The target is a DUF3795 domain-containing protein.

Target sequence: MSIKEIGCCGAYCKTCKPFNTGNCKGCKPGYDTGERDLSKARCKIKVCCIEKGCDSCADCPEIKNCSVLSEFYGKNGYKYGKYRQATEFIRQKGYDEFLKIADNWTNAYGKYK

Starting nanobody (VHH) sequence: EVQLVESGGRLVRTGGSLRLSCAASGFTSSDYHLGWFRQAPGKEREVVAAILKYGRYIWHADFVKGRFTISRDNAKNTVYLQMNSLKPEDTAVYYCAASTVGNFYYIVDYWGQGTQVTVSS

The predicted pose of the binder on its target:
Amino acid sequence: MSIKEIGCCGAYCKTCKPFNTGNCKGCKPGYDTGERDLSKARCKIKVCCIEKGCDSCADCPEIKNCSVLSEFYGKNGYKYGKYRQATEFIRQKGYDEFLKIADNWTNAYGKYK
Amino acid sequence: EVQLVESGGRLVRTGGSLRLSCAASGFTSSDYHLGWFRQAPGKEREVVAAILKYGRYIWHADFVKGRFTISRDNAKNTVYLQMNSLKPEDTAVYYCAASTVGNFYYIVDYWGQGTQVTVSS
């Protein structure tokens, strides 16, 4: 179980089908080693988190007032609400409790019981 | 074992300045977000400032912006709170805090013992 397998927006990469089939490089892999160049990343959430030293948006003191994140979670699609739920769970219960639950999922999101 | 030990709290006059220190041991400081909280008599503990791991991001509560500055010295594993333009309403016990969740709103993994700051008229 690793915090690095949690996407900055709350997606769980370990159980994410596009990540595990190679259709997505993931949010965090390669940036700490220099294999990927953060200046070329297109995701504003990822860039912000990595530059601030956050493991996810759950770490950001500005989260309640963040328009970038609120716009992302407001996108049309079931998954965006689930990513918001993941981030809020981490804020309230911590990374360890999140990982215990998320390791059982079959998607980048899942049920909390 | 993680320990946080605050020091530097004392009596100061309104308008004065004070620097608090928090020595951390038992962990690598880059693994934790660090912050300062305060608790005045009869009030709930409130977050004053945070400095995220690696020191890349600093946040201050609105009620102290322009007056207080959080900083860290990773070589000494120490976090500081520089307090300027002190007011009587800043009178409180100040606590150092460490957490793996940097928001600090719900979770603090470790607390210091606290250091008293008293600001007189």
């Amino acid at each position: 179980m690793s915090i690095k397998e949690i996407g900055c927006c709350g997606a769980y990469c370990k159980t994410c089908k596009p990540f595990n089939t190679g259709n997505c490089k993931g949010c965090k892999p390669g940036y700490d080693t220099g294999e990927r160049d953060l200046s070329k990343a297109r995701c504003k959430i990822k860039v912000c988190c990595i530059e601030k030293g956050c493991d996810s948006c759950a770490d950001c003191p500005e989260i309640k007032n963040c328009s970038v994140l609120s716009e992302f979670y407001g996108k049309n699609g079931y998954k965006y609400g689930k990513y918001r739920q993941a981030t809020e769970f981490i804020r309230q219960k911590g990374y360890d409790e999140f990982l215990k639950i998320a390791d059982n999922w079959t998607n980048a999101y899942g049920k909390y019981k | 074992e993680v320990q946080l030990v605050e020091s530097g709290g004392r009596l100061v006059r309104t308008g004065g300045s004070l620097r608090l220190s928090c020595a951390a041991s038992g962990f690598t400081s880059s693994d934790y977000h660090l912050g300062w909280f305060r608790q005045a008599p009869g009030k709930e503990r409130e977050v004053v400032a945070a400095i995220l791991k690696y020191g890349r991001y600093i946040w201050h509560a609105d009620f102290v912006k322009g007056r207080f500055t959080i900083s860290r010295d990773n070589a000494k594993n120490t976090v500081y709170l520089q307090m300027n333009s002190l007011k009587p309403e800043d009178t409180a016990v100040y606590y150092c805090a460490a957490s793996t969740v940097g928001n600090f709103y719900y979770i603090v993994d470790y607390w210091g013992q606290g250091t008293q700051v008293t600001v007189s008229s």

All structures and effects described here are computed predictions, and none has been tested experimentally.

The first step makes Y105F in CDR3 of the starting design, where the tyrosine only grazes target R91. Predicted affinity is far lower, and the variant has no reliable modelled placement on the target. The mutation removes just a hydroxyl, and the tyrosine's faint contact does not explain so large a loss.

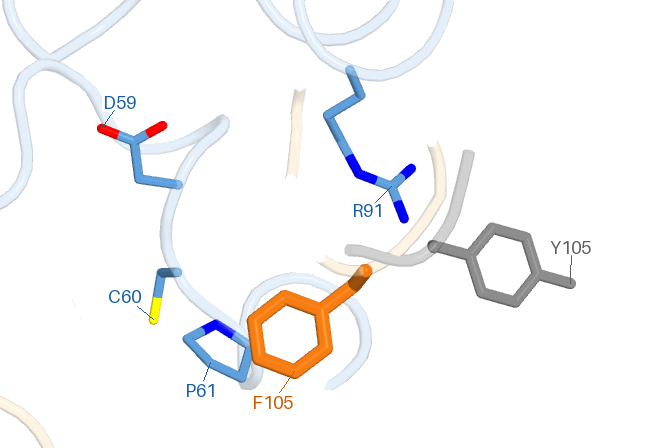
Y105F is overlaid on the earlier pose near target D59, C60, P61 and R91, with the old side chain gray, the new one orange and target residues blue. Each close-up shows one of several predicted models, with close polar atoms joined by dashes; the text counts only contacts that most of the models share.

R56H and Y57D come together in CDR2. Binder R56 hydrogen-bonds to the backbone of target I50 and rests against E51 and K52, while binder Y57 lies on target K52 and P61 and hydrogen-bonds to E62. The pair is computed to be strongly unfavorable, with no dependable binding geometry. Shorter side chains may fail to reach these partners, and aspartate may repel E62, but the two effects cannot be separated.

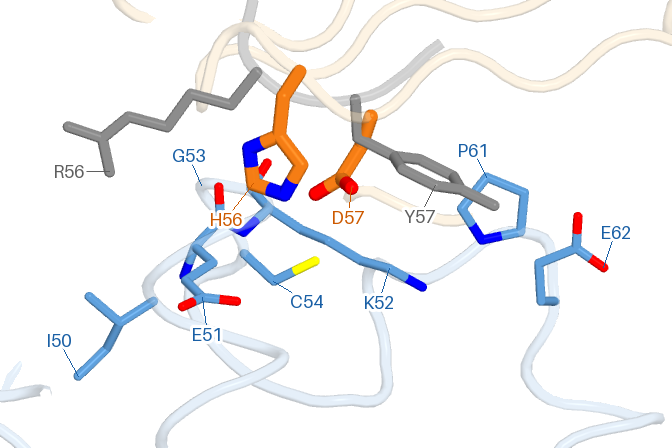
R56H and Y57D are overlaid on the earlier pose beside target I50, E51, K52, P61 and E62.

L52I alters a CDR2 leucine that sits against target P61. It is predicted to impair binding. The isoleucine touches target G53 and C54 as well as P61, but binder N103 loses its hydrogen bond to the backbone of target C60. Branching closer to the main chain may shift the fit at CDR3's expense.

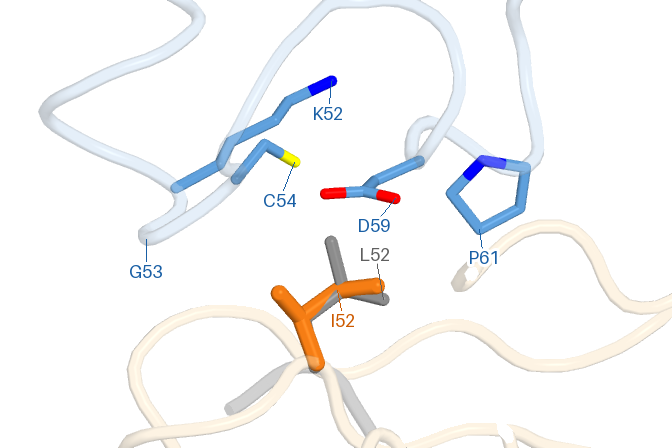
L52I is shown with target K52, G53, C54, D59 and P61.

G102K replaces a CDR3 glycine whose backbone hydrogen-bonds to target D59. The predicted effect is strongly negative, and no convincing complex emerges. A main chain that approaches the target this closely probably leaves little room for a long side chain, even one whose charge complements D59.

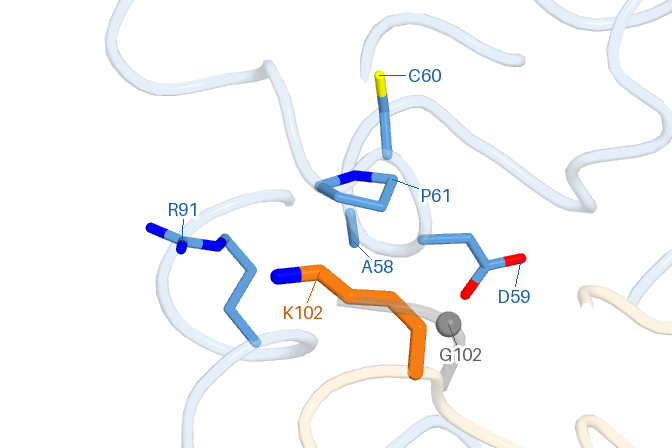
G102K is shown among target A58, D59, C60, P61 and R91.

The next step pairs V101L with G102H, changing the valine that contacts target Y95 and the glycine bonded to target D59. Predicted affinity drops sharply, and the binder's position becomes uncertain. Crowding at binder position 102 would again fit, though the larger leucine may contribute.

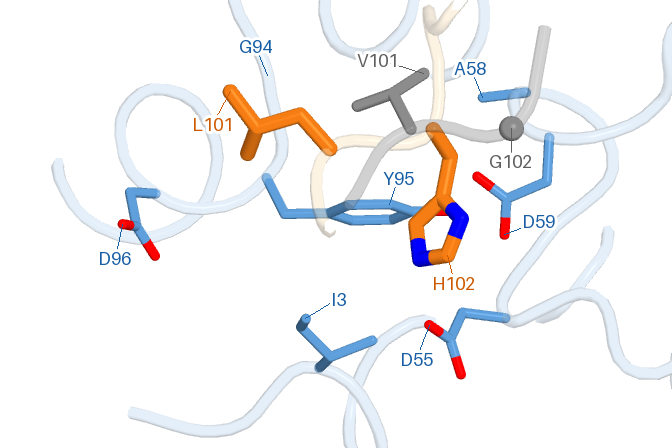
V101L and G102H are overlaid on the earlier pose near target A58, D59, G94 and Y95.

Y106L changes a CDR3 tyrosine that lies against target R91 and Q92. The mutation is computed to be highly unfavorable and leaves no trustworthy pose to inspect. A broad, flat ring probably covers these long polar side chains in a way leucine cannot.

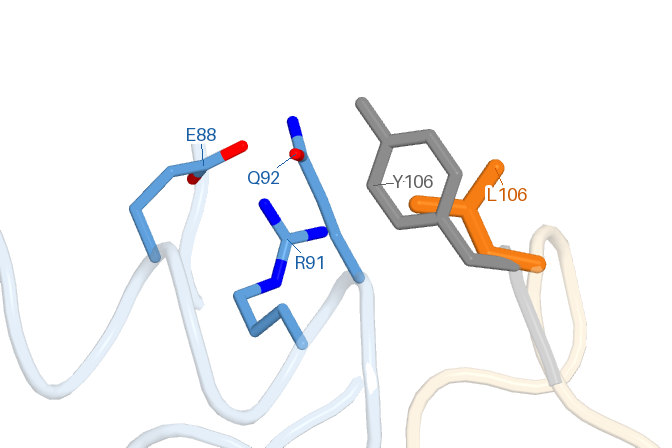
Y106L is shown with target E88, R91 and Q92.

T100K and I107P both fall in CDR3, where the threonine brushes target D59 and Y95 and the isoleucine rests on target Q92 and K93. Together they are predicted to impair binding. The lysine makes only glancing contacts with target D55, D59 and Y95, and the proline settles on G94 instead of Q92 and K93. Binder R56 loses its contacts with target I50 and K52, while binder N103 trades its bond to the backbone of target C60 for one to that of A58. Proline may reshape the loop, but neither mutation is tested alone.

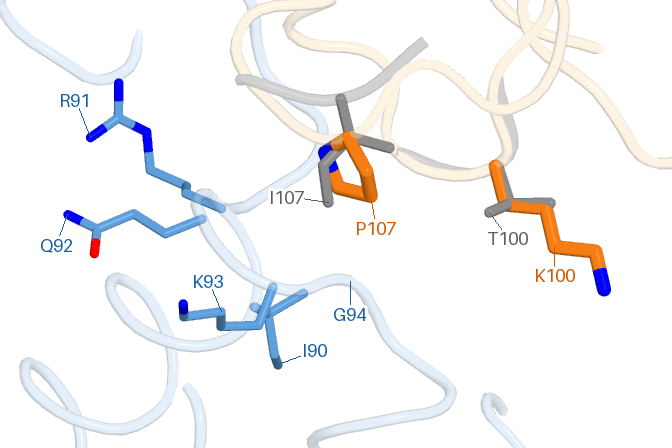
The T100K and I107P variant is shown near target I90, R91, Q92, K93 and G94.

Y54L replaces a CDR2 tyrosine that only skims target G53. Predicted affinity is essentially unchanged, so the starting design remains the current lead. The leucine sits more firmly against G53, which suggests that nonpolar contact alone is worth little here.

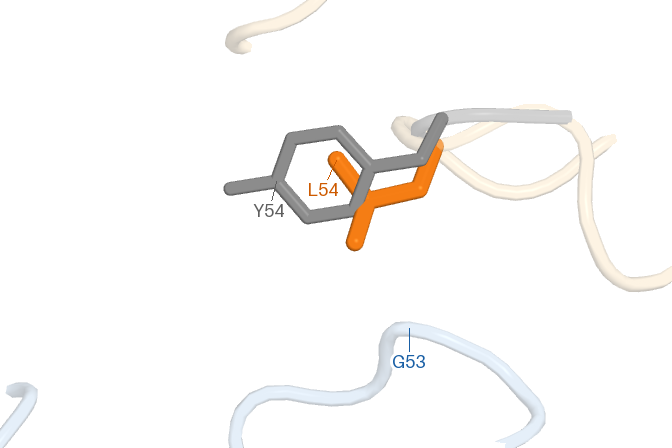
Y54L is shown beside target G53.

Y54Q changes the same tyrosine near target G53, and Y57K replaces the ring that contacts target K52, P61 and E62. The predicted effect is strongly negative, with no well-defined bound arrangement. Both variants lacking binder Y57 fare badly, which suggests that its ring matters, although each carries a second mutation.

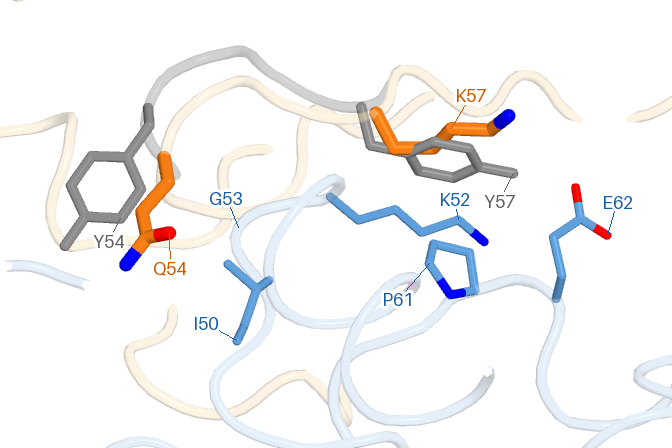
Y54Q and Y57K are overlaid on the earlier pose with target I50, K52, G53, P61 and E62.

Y54S puts a small polar residue in place of the tyrosine that skims target G53. Predicted affinity is higher, and this variant becomes the current lead. The serine fits against G53 and hydrogen-bonds to the backbone of target K52. Binder R56 gains a bond to the backbone of target E51 while ceasing to rest on K52, and binder L52 eases away from target P61. A short side chain probably places its hydroxyl where the target's main chain can use it, which neither tyrosine nor leucine does.

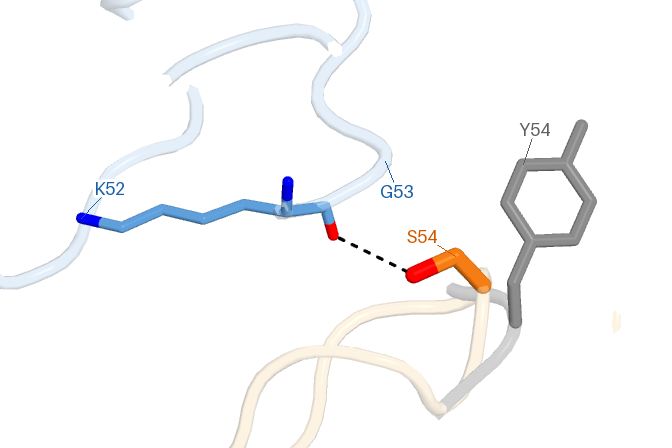
Y54S is shown with target K52 and G53.

On this lead, L52I is combined with W59F in CDR2. The leucine now only brushes target K52, C54, D59 and P61, and the tryptophan covers P61 and E62. The combination is computed to be unfavorable. Isoleucine contacts target C54 and P61, phenylalanine keeps the tryptophan's partners, and binder Y105 comes to rest on target K64. L52I was already unfavorable alone, so the cost of the smaller ring, if any, is unclear.

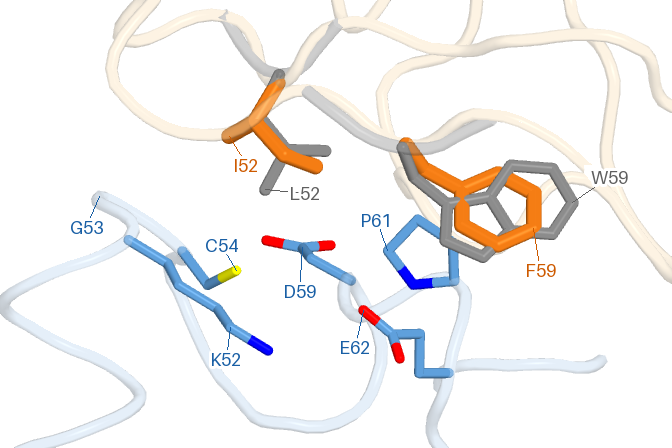
L52I and W59F are shown near target C54, D59, P61 and E62.

R56Y replaces the arginine that now hydrogen-bonds to the backbones of target I50 and E51. It is predicted to impair binding severely. The tyrosine merely grazes target E51 and K52, and binder N103 loses its bond to target R91. Arginine's long, positively charged side chain probably suits the exposed carbonyls at the end of this target helix better than a rigid ring does.

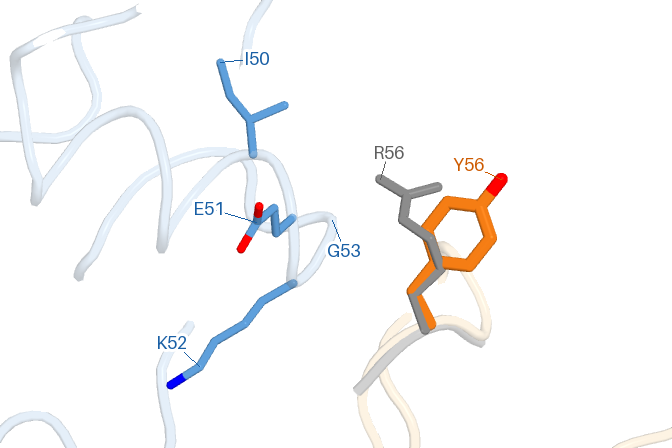
R56Y is shown with target I50, E51, K52 and G53.

S29L alters a CDR1 serine that has no consistent contact with the target. The predicted effect is positive, and S29L joins Y54S in the current lead. The leucine makes no lasting contact either, so the interface does not explain the gain.

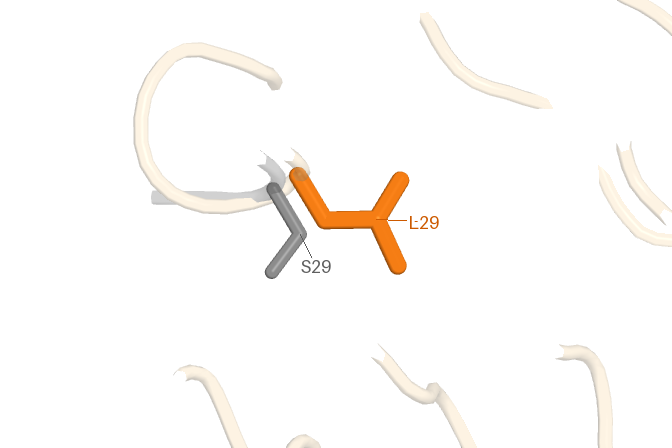
S29L is shown with no target residue close enough to draw.

T100F and G102K change the threonine that brushes target D59 and Y95 and the glycine whose backbone bonds to D59. Predicted affinity is far lower, and the binder cannot be placed with confidence. As in the earlier variants at position 102, bulk in place of glycine is the likely cause, leaving the effect of T100F unknown.

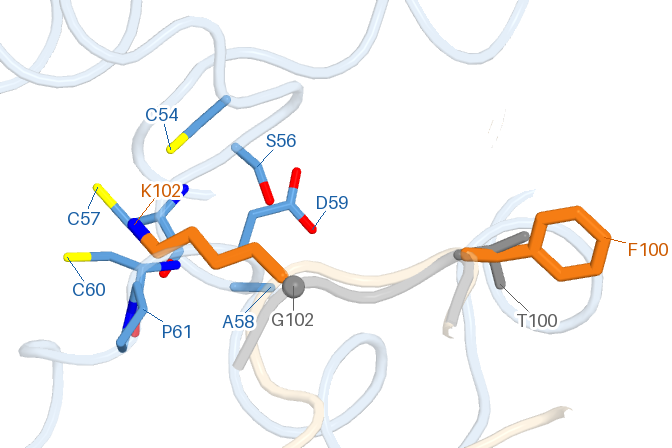
T100F and G102K are overlaid on the earlier pose near target C57, A58, D59, C60 and P61.

I58T changes a CDR2 residue with no regular target contact, while I107Y replaces the CDR3 isoleucine on target Q92 and K93. The predicted effect is about neutral, and neither mutation is kept. The threonine stays out of steady contact, and the tyrosine retains Q92 and K93 while reaching G94. Binder Y57 picks up a hydrogen bond to target E62 and binder V101 meets G94, but binder S54 loses its packing against target G53. These shifts may roughly cancel.

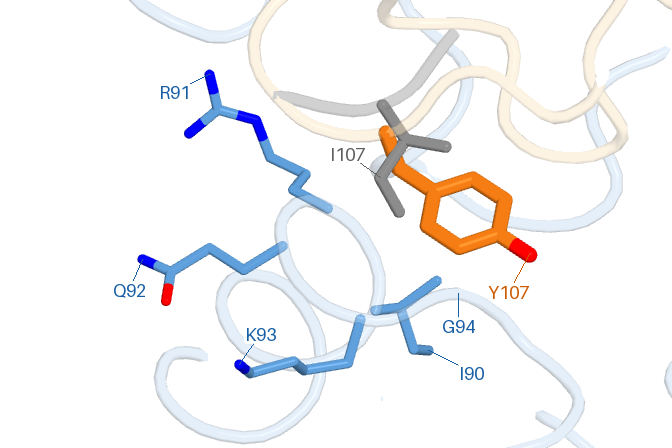
I107Y is shown with target I90, R91, Q92, K93 and G94.

Y105E and D109N are both in CDR3, where the tyrosine grazes target R91 and the aspartate has no persistent target contact. The pair is predicted to improve binding, and both mutations enter the current lead. The glutamate forms salt bridges with target K64 and R91, while the asparagine still has no stable partner on the target. Charge pairing is the likeliest explanation, although this step does not separate it from D109N.

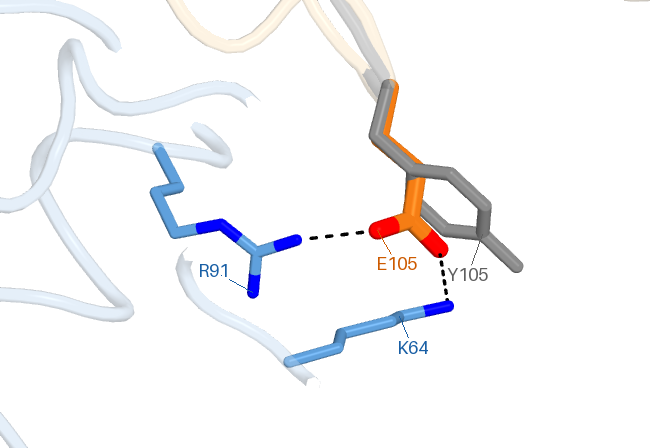
Y105E is shown with target K64 and R91.

E105W replaces the glutamate that bridges target K64 and R91. Predicted affinity is lower, so the glutamate stays. Tryptophan leans on K64 but can form neither salt bridge. Because binder N109 is unchanged, this comparison supports a contribution from the acidic side chain itself.

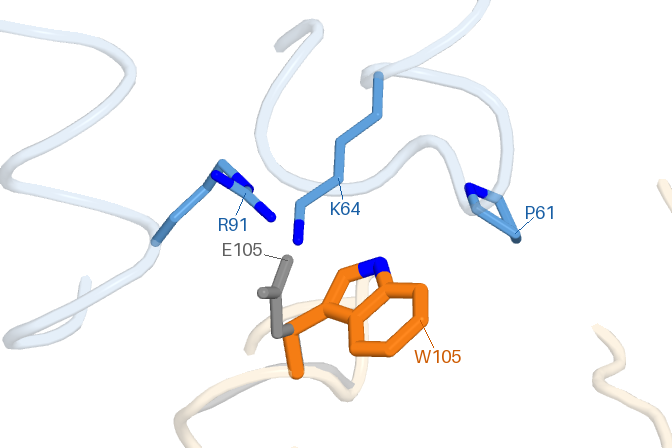
E105W is shown near target P61, K64 and R91.

The best design overall carries S29L, Y54S, Y105E and D109N. Its predicted affinity is far higher than that of the starting design, and its interface is modelled with confidence.

Final nanobody sequence: EVQLVESGGRLVRTGGSLRLSCAASGFTLSDYHLGWFRQAPGKEREVVAAILKSGRYIWHADFVKGRFTISRDNAKNTVYLQMNSLKPEDTAVYYCAASTVGNFEYIVNYWGQGTQVTVSS

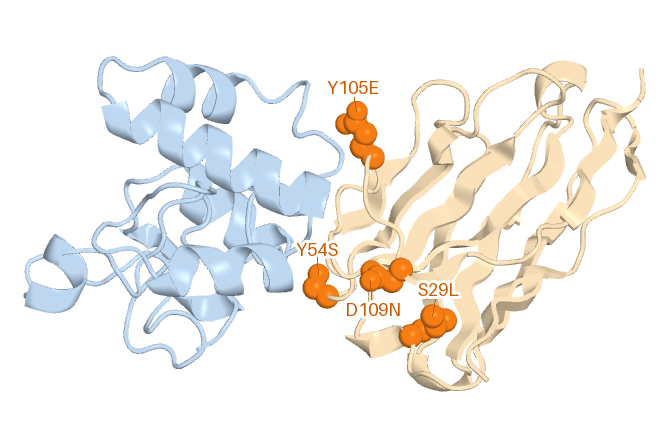
The whole final complex is shown with the target pale blue, the binder pale orange and the side chains that differ from the start as orange spheres.

The predictions favor a binder whose CDR3 main chain lies close against target A58, D59 and C60. Binder G102 and N103 supply the hydrogen bonds there, and N103 also bonds to target R91. Position 102 is best left as glycine. Nearby, the preferred residues are a glutamate at 105 for target K64 and R91, and an aromatic ring at 106 across R91 and Q92. Binder V101 rests on target A58 and Y95, and position 107 appears to accept isoleucine or tyrosine against target Q92 and K93.

In CDR2, the predictions favor hydrogen bonds to the target backbone from I50 to K52, supplied by a small serine at binder position 54 and an arginine at 56. The rings of binder Y57 and W59 cover target P61 and reach K52 and E62, respectively. Binder K53 forms a salt bridge with target D55, and H33 in CDR1 lies against target D59, though neither is varied. Leucine at binder position 29 is favored for no evident structural reason.

The changes to avoid, according to the predictions, are bulk at 102, phenylalanine or tryptophan at 105, leucine at 106, isoleucine at 52 and loss of the arginine at 56. Charged residues at 57 and proline at 107 are also suspect, though they appear only in paired mutations. On this surface, added packing alone brings little predicted benefit, and well-placed hydrogen bonds and complementary charges appear to count for more.